Engineer: A tryptophan on a loop marks this site on our target, a glycoside hydrolase family 16 protein from Rhizobium.

The target sequence is MSHSPLKAFATGLLFVSFGAQAWAAEETVTLPVSSKPATATCQPATATGDVPDVHLTRTFFDNFDKLDLSDKKWTPHYDGDYSWMTKRTLQGNKEQEIYVDPGYKGQGQTPVGINPFKIKDGVLSIIGERTPDQFKQALYNYQFTSGVLTTRQSFSQTYGYFEMRAKIPAGKGLWPAFWLLPTDKNKWPPELDILEVVGQQSDKMVMTAHWKAGGTGAYQHSGCRVPFAQATTGFHTFGVLWQPDRLTWYIDRKPVQVLTTPPGYDIPMYMIVNLAIGGKMVGVADAETPLPAAFQIDKIAAYQIDGLPHPGANK

The starting minibinder, 69 residues long, is MKIVSVEDISIEEFFKVLDKFHKVYDDVEEDDLGFPKLADGLYMTDDGIDFEDPDTGITYVFPFSFFRF

In silico complex, binder last:
């Protein structure tokens, strides 16, 4: 009897096979869409009514079984042009961290050897820490180290569903985030923040879009603080459905917020996940900040919208 | 007229200018989300935020890449 490896796989030692089947089942997803009319100001949303569900096909996936920075799937710094100043922190935000990786030297001659990324049992931890005294000068006297990961070199997409499954750290000055930026680094805004959290208000999820009025006018943004007290006690999914005419934010694949898609949201964007420490939004990190802190992530995925026109379709 | 991008100055000068900028920026009102109300008093341009140093009269440009929220 000729048998595929899949049949033998299905009958044996196979909780790993069950896990692989669960990830395969996530290659296509159906999302409810809120019946709430979208406006230029964020609106609370629920899944109800006669609005058809959206069908999605996966285009990016990481379950964090490993992290190999040399394959450039994840880049451990921002895409700043000509200066360390915007690759390794956001000084305009008053952020107090410097983002590091094992090869980063700062202004010294030798790598500081700090790895903010830990993998354990399919969970990535992005670890914020107090800078060790021996490395402070090399790290421009930044008092905290942390991590950022971007898909700038590996993946970008216009429109779609982008989600992270994570357990959010709590504590004064902690600023975990999952967000999108344009691949054109000279075009900001737009910016789409799938999740930001103020660590001392960790029962509220901040979900924001940033744009210029008419594409070239005054800076604008809109977002809501969405109540969700369970974010720090377990793993939950946080996502955004980015359609040409509507943005919908999700917690555990249920709509929580809607906004009319702003001007300029028609270009490719890449994903960013980071743990910032201190800044204008979260206030000053200090001796009360609980460090080391871990932003724990066990999945990041992106999906294209089925039925949205794509290149190569026969007409 | 003296206009300089903060990307073009020394690290030492950058941190001195950054400290002055942050002191002005701290007085800006915040909205419900904790973002600064970036309005007329912050000199927002198409390419970033302009900060005129009152001690020197030099205008420093902070590109938007410094403020991605």
């Amino acid at each position: 009897m000729s048998h595929s490896p899949l049949k033998a796989f299905a009958t044996g030692l196979l909780f790993v096979s069950f896990g692989a089947q669960a990830w395969a089942a996530e290659e296509t997803v159906t999302l409810p869409v809120s019946s709430k009319p979208a406006t230029a100001t964020c609106q609370p949303a629920t899944a109800t009514g006669d609005v058809p569900d959206v069908h999605l096909t996966r285009t990016f996936f990481d379950n964090f079984d490993k992290l190999d920075l040399s394959d450039k799937k994840w880049t451990p710094h921002y895409d700043g042009d000509y200066s360390w100043m915007t690759k390794r922190t956001l000084q305009g935000n008053k952020e107090q961290e410097i983002y590091v990786d094992p090869g980063y030297k700062g202004q010294g001659q030798t790598p500081v050897g700090i790895n903010p990324f830990k993998i354990k049992d399919g969970v990535l931890s992005i670890i914020g820490e107090r800078t060790p005294d021996q490395f402070k000068q090399a790290l421009y006297n930044y008092q905290f180290t942390s991590g950022v990961l971007t898909t700038r070199q590996s993946f970008s997409q216009t429109y779609g569903y982008f989600e992270m499954r994570a357990k959010i750290p709590a504590g004064k000055g902690l600023w975990p985030a999952f967000w999108l930026l344009p691949t054109d680094k000279n075009k900001w805004p737009p910016e789409l923040d799938i999740l930001e959290v103020v660590g001392q208000q960790s029962d509220k999820m901040v979900m924001t879009a940033h744009w210029k009025a008419g594409g070239t006018g005054a800076y604008q943004h809109s977002g809501c603080r969405v109540p969700f007290a369970q974010a720090t006690t377990g793993f939950h999914t946080f996502g955004v459905l980015w359609q040409p005419d509507r943005l919908t934010w999700y917690i555990d694949r249920k709509p929580v917020q809607v906004l009319t898609t702003p001007p300029g949201y028609d270009i490719p964007m890449y994903m960013i996940v980071n743990l910032a420490i201190g800044g204008k939004m979260v206030g000053v990190a200090d001796a009360e900040t609980p460090l080391p802190a871990a932003f724990q992530i066990d999945k990041i995925a992106a999906y294209q919208i089925d039925g949205l026109p794509h290149p190569g379709a026969n007409k | 007229m003296k206009i300089v991008s903060v990307e073009d100055i020394s690290i030492e000068e950058f941190f001195k200018v950054l400290d002055k900028f942050h002191k002005v920026y701290d007085d800006v009102e915040e909205d419900d989300l904790g973002f600064p109300k970036l309005a007329d008093g912050l000199y927002m341009t198409d390419d970033g935020i302009d900060f005129e140093d009152p001690d020197t009269g030099i205008t420093y440009v902070f590109p938007f890449s410094f403020f991605r929220f």

What does the binder substitution D31Y do?

Analyst: Predicted affinity is essentially unchanged. Every structure and outcome here is computed, with no experimental check. D31 hydrogen-bonds from a loop to target H221, whereas tyrosine finds no lasting partner. Binder E30 leaves target K280 and takes over that bond, which may compensate. The starting design remains the baseline.

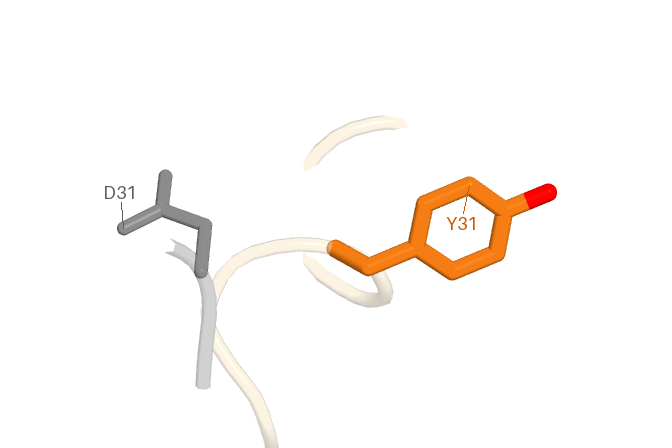
D31Y, with the old binder overlaid on the new pose, the old side chain gray and the new orange; target residues, otherwise blue, are too distant to appear. The close-ups each come from a single predicted structure, whose polar contacts are dashed; the text goes by what most predictions agree on, which may be fewer bonds.

Engineer: And D26V, in the first helix?

Analyst: It is a poorer predicted binder, so D26 stays. The aspartate forms a salt bridge with target K94, which valine cannot make. That loss is a plausible cause, though the variant cannot be placed reliably.

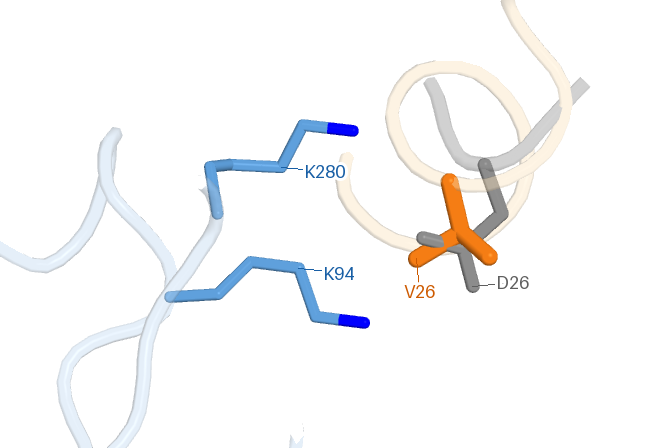
D26V beside target K94 and K280.

Engineer: What about R68G, near the C-terminus?

Analyst: Predicted affinity holds level, and the baseline stands. Arginine lies against target W179, L181 and W188, while glycine keeps only the backbone hydrogen bond to target N93. Perhaps arginine gains little from those hydrophobic neighbours.

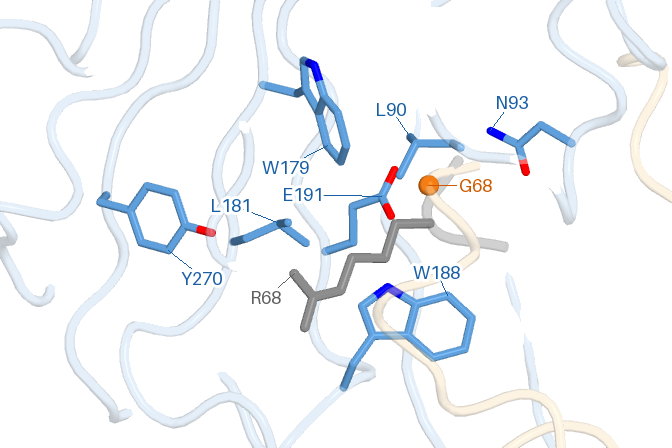
R68G among target N93, W179, L181 and W188.

Engineer: How does F35Y fare?

Analyst: It is predicted to bind more tightly and becomes the baseline. The ring, carried on a loop, still rests against target T208, H210, H221 and M281, and its new hydroxyl hydrogen-bonds to target E196 and T208. Tyrosine seems to satisfy the pocket's polar groups without giving up packing.

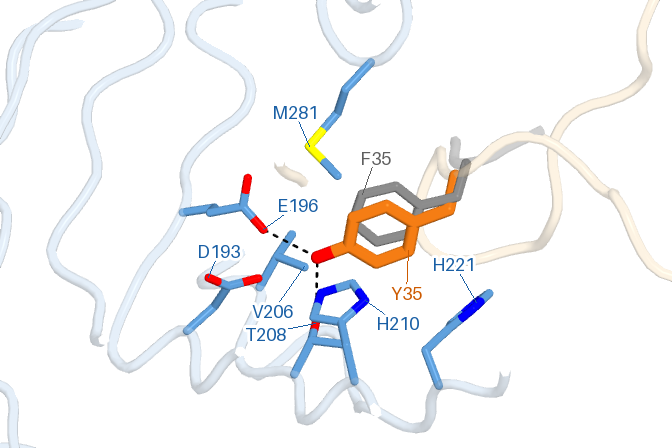
F35Y with target E196, T208, H210, H221 and M281.

Engineer: And L33G, in the same loop?

Analyst: Predicted affinity falls sharply, so L33 is retained. Leucine covers target G223 and C224, on a strand, and the glycine variant has no dependable placement. Removing the side chain probably costs that packing and loosens the loop.

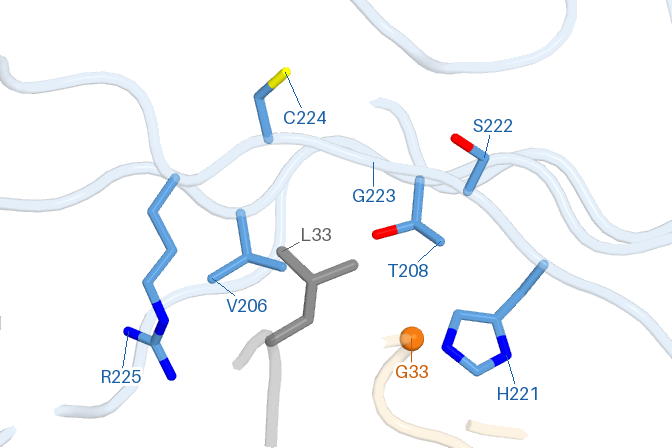
L33G overlaid on the earlier pose, near target G223, C224 and R225.

Engineer: What happens with P63V/F69I?

Analyst: The pair is predicted to bind more weakly and is dropped. Position 63 has no stable contact either way. F69 touches target W188, H210 and Y219, but isoleucine reaches only H210, while keeping the backbone bond to target E191. Lost aromatic packing is the likelier cause, though removing proline could also alter the loop.

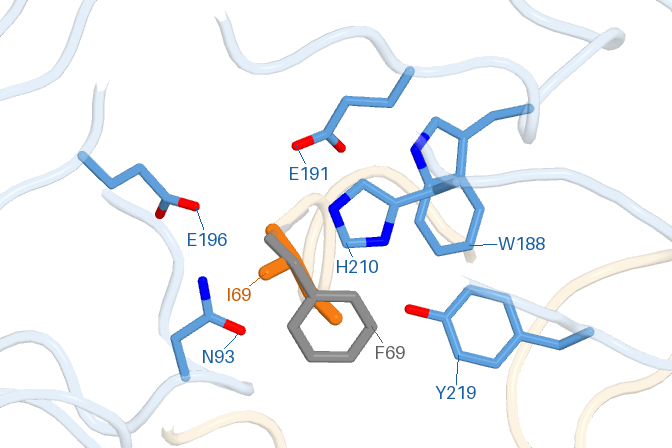
F69I with target W188, E191, H210 and Y219.

Engineer: And F66L/R68Y?

Analyst: Predicted affinity rises, and both substitutions join the baseline. L66 gives up phenylalanine's packing against target T86 and Q91 but keeps its backbone bond to G92. Y68 meets target L90, W179, L181 and W188, as arginine does, and binder F67 gains a backbone bond to target N93. An aromatic ring may suit those tryptophans better, but this round cannot separate the two changes.

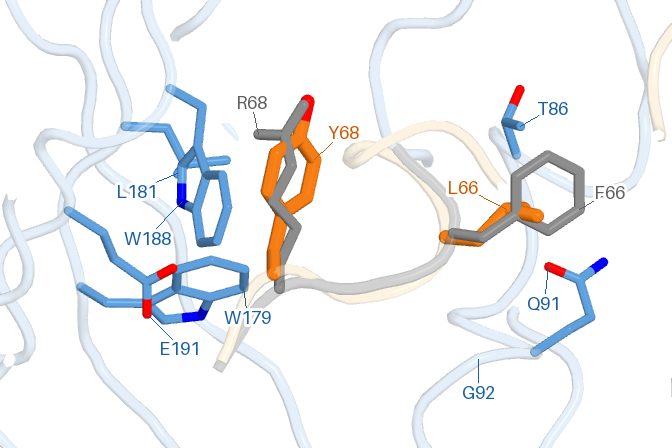
F66L/R68Y with target T86, Q91, G92, W179, L181 and W188.

Engineer: What comes of L33R/F64A?

Analyst: It is a far poorer predicted binder and is set aside. Arginine leaves leucine's place on target G223 and C224 and only grazes Y219. A64 still touches target W188, while binder Y25 loses its contacts with target N93, K94 and K280. Together with L33G, this suggests position 33 needs hydrophobic packing, although F64A may contribute.

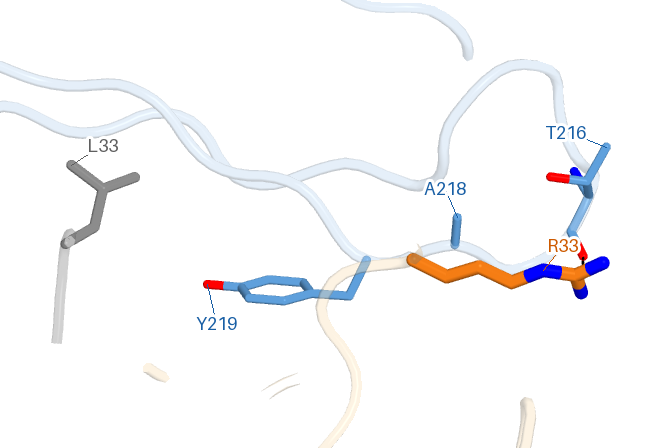
L33R, with the old binder overlaid on the new pose, near target T216, A218 and Y219.

Engineer: How about E30L/P63I?

Analyst: Predicted binding is about the same, so neither is adopted. Leucine loses glutamate's salt bridge to target K280 but still lies against that lysine, and isoleucine loses proline's contact with target Y82. Neither lost interaction appears essential.

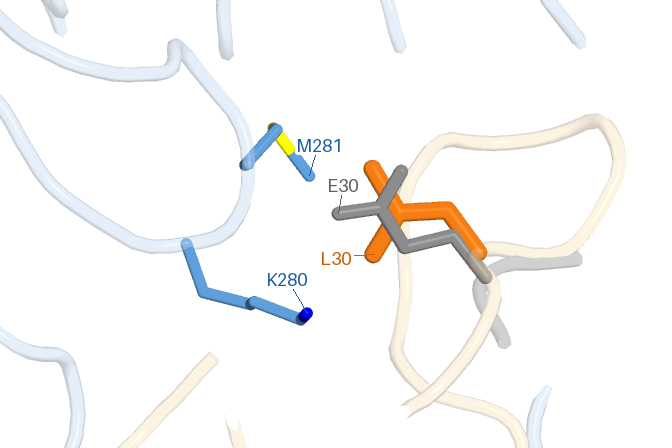
E30L beside target K280 and M281.

Engineer: And F14V/Y35L?

Analyst: Predicted affinity falls, leaving the baseline as it is. In the helix, F14 packs against target M85 and Q91, whereas valine just brushes Y82 and M85. L35 keeps target H221 and M281 but loses both hydrogen bonds and the packing against T208 and H210. Either smaller side chain could be responsible.

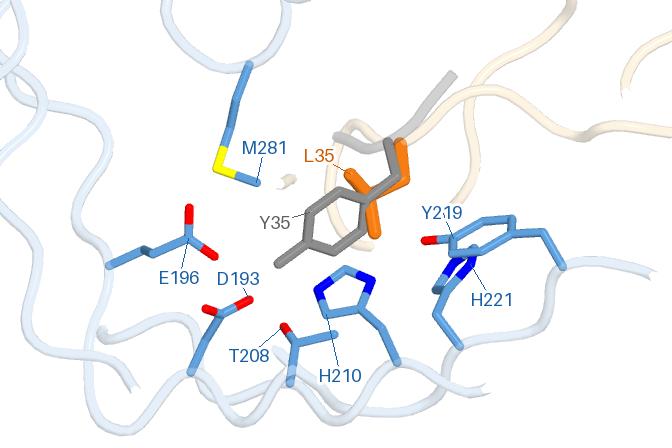
Y35L with target E196, T208, H210, H221 and M281.

Engineer: What does D46Q/F67A do?

Analyst: Predicted affinity hardly moves, and the pair is not kept. Either residue at 46 only skims target K212. A67 still touches target G92, though its backbone bond to N93 disappears. The ring at 67 seems dispensable.

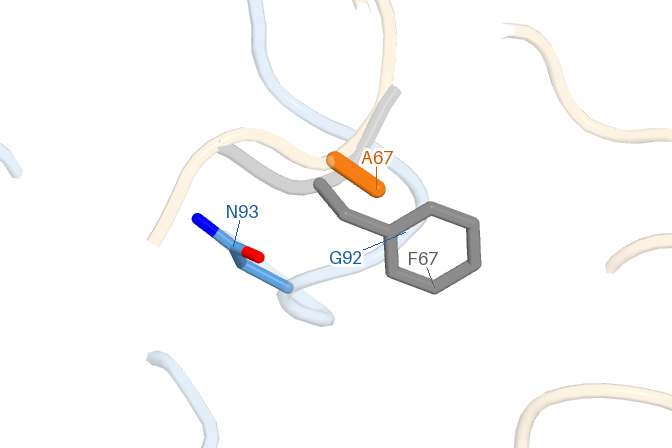
F67A beside target G92 and N93.

Engineer: What about Y25W/E30L?

Analyst: This is a better predicted binder and the new baseline. W25, in the helix, keeps tyrosine's contacts with target N93 and K280, loses K94, and adds a hydrogen bond to the backbone of G92. Binder L66 gains a backbone bond to target N93, and L30 again touches K280 without a salt bridge. The neutral E30L/P63I round points toward tryptophan as the cause, but no variant tests it alone.

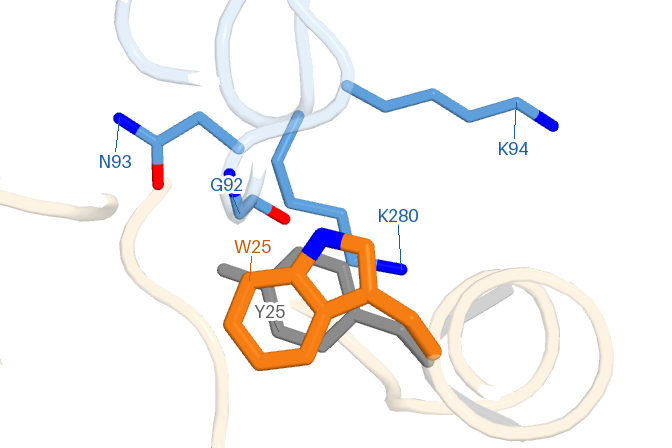
Y25W with target G92, N93, K94 and K280.

Engineer: And E7W/F14M?

Analyst: It is predicted to bind more weakly and is discarded. E7 and F14 both contact target W84, and F14 also meets Q91. W7 instead lies against target Y82 and T86, and M14 against M85. Leaving W84 and Q91 may be the cost, with each substitution's share unknown.

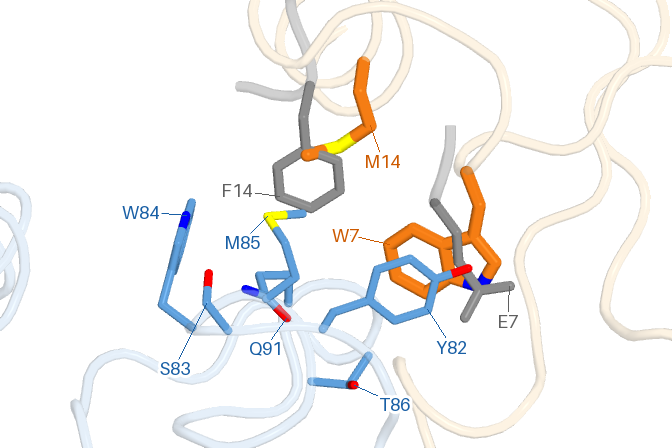
E7W/F14M with target Y82, W84, M85, T86 and Q91.

Engineer: How does D26W/L30M fare?

Analyst: Predicted affinity falls steeply, so the baseline stands. M30 touches target K280, as leucine does. W26 spreads over target K94, G279, K280 and G283 but cannot form the K94 salt bridge, and the hydrogen bonds from binder W25 to target G92 and binder L66 to target N93 vanish. Alongside D26V, this suggests the charge matters more than added surface, though L30M is not ruled out.

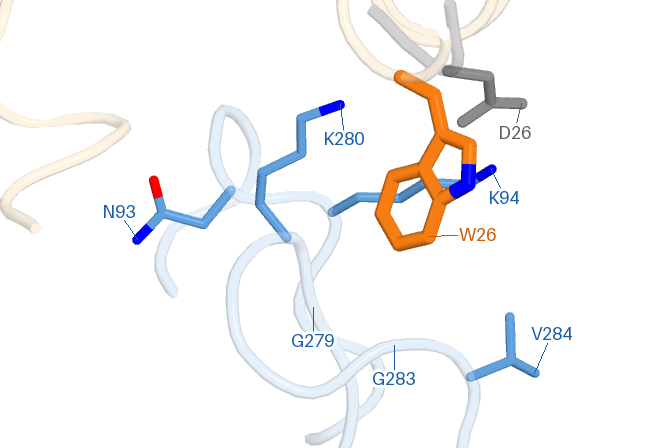
D26W with target K94, G279, K280 and G283.

Engineer: Which design is best overall?

Analyst: The one carrying Y25W/E30L/F35Y/F66L/R68Y. It is predicted to bind far more tightly than the start, with a confidently modelled interface.

Its sequence is MKIVSVEDISIEEFFKVLDKFHKVWDDVELDDLGYPKLADGLYMTDDGIDFEDPDTGITYVFPFSLFYF

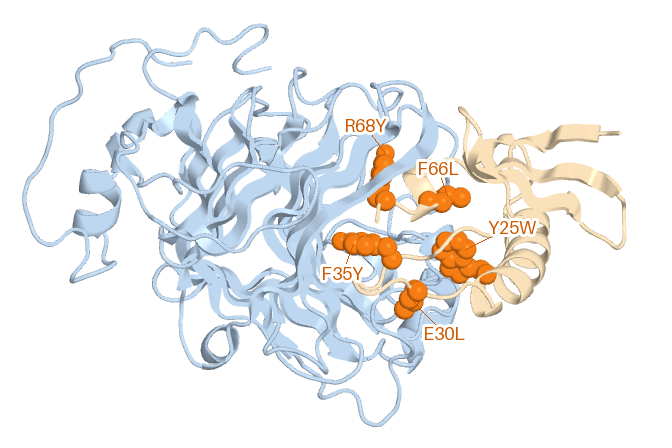
The final complex, with the target pale blue, the binder pale orange and the substituted side chains as orange spheres.

Engineer: So what does this target want from a binder?

Analyst: The predictions favor tyrosine at 35, whose hydroxyl reaches target E196 and T208, an acidic residue at 26 facing target K94, and leucine at 33 over target G223 and C224. Less certainly, since the evidence comes from paired substitutions, they favor aromatic rings: F14 against target W84 and Q91, W25 beside target G92 and K280, and Y68 and F69 around the target's loop tryptophan, W188. Backbone hydrogen bonds from the binder's tail to target G92 and N93 complete the interface.

Positions 30, 31, 46 and 67 tolerate the changes tried. The predictions argue against removing the charge at 26, putting glycine or arginine at 33, and replacing the rings at 14, 35 or 69 with aliphatic side chains.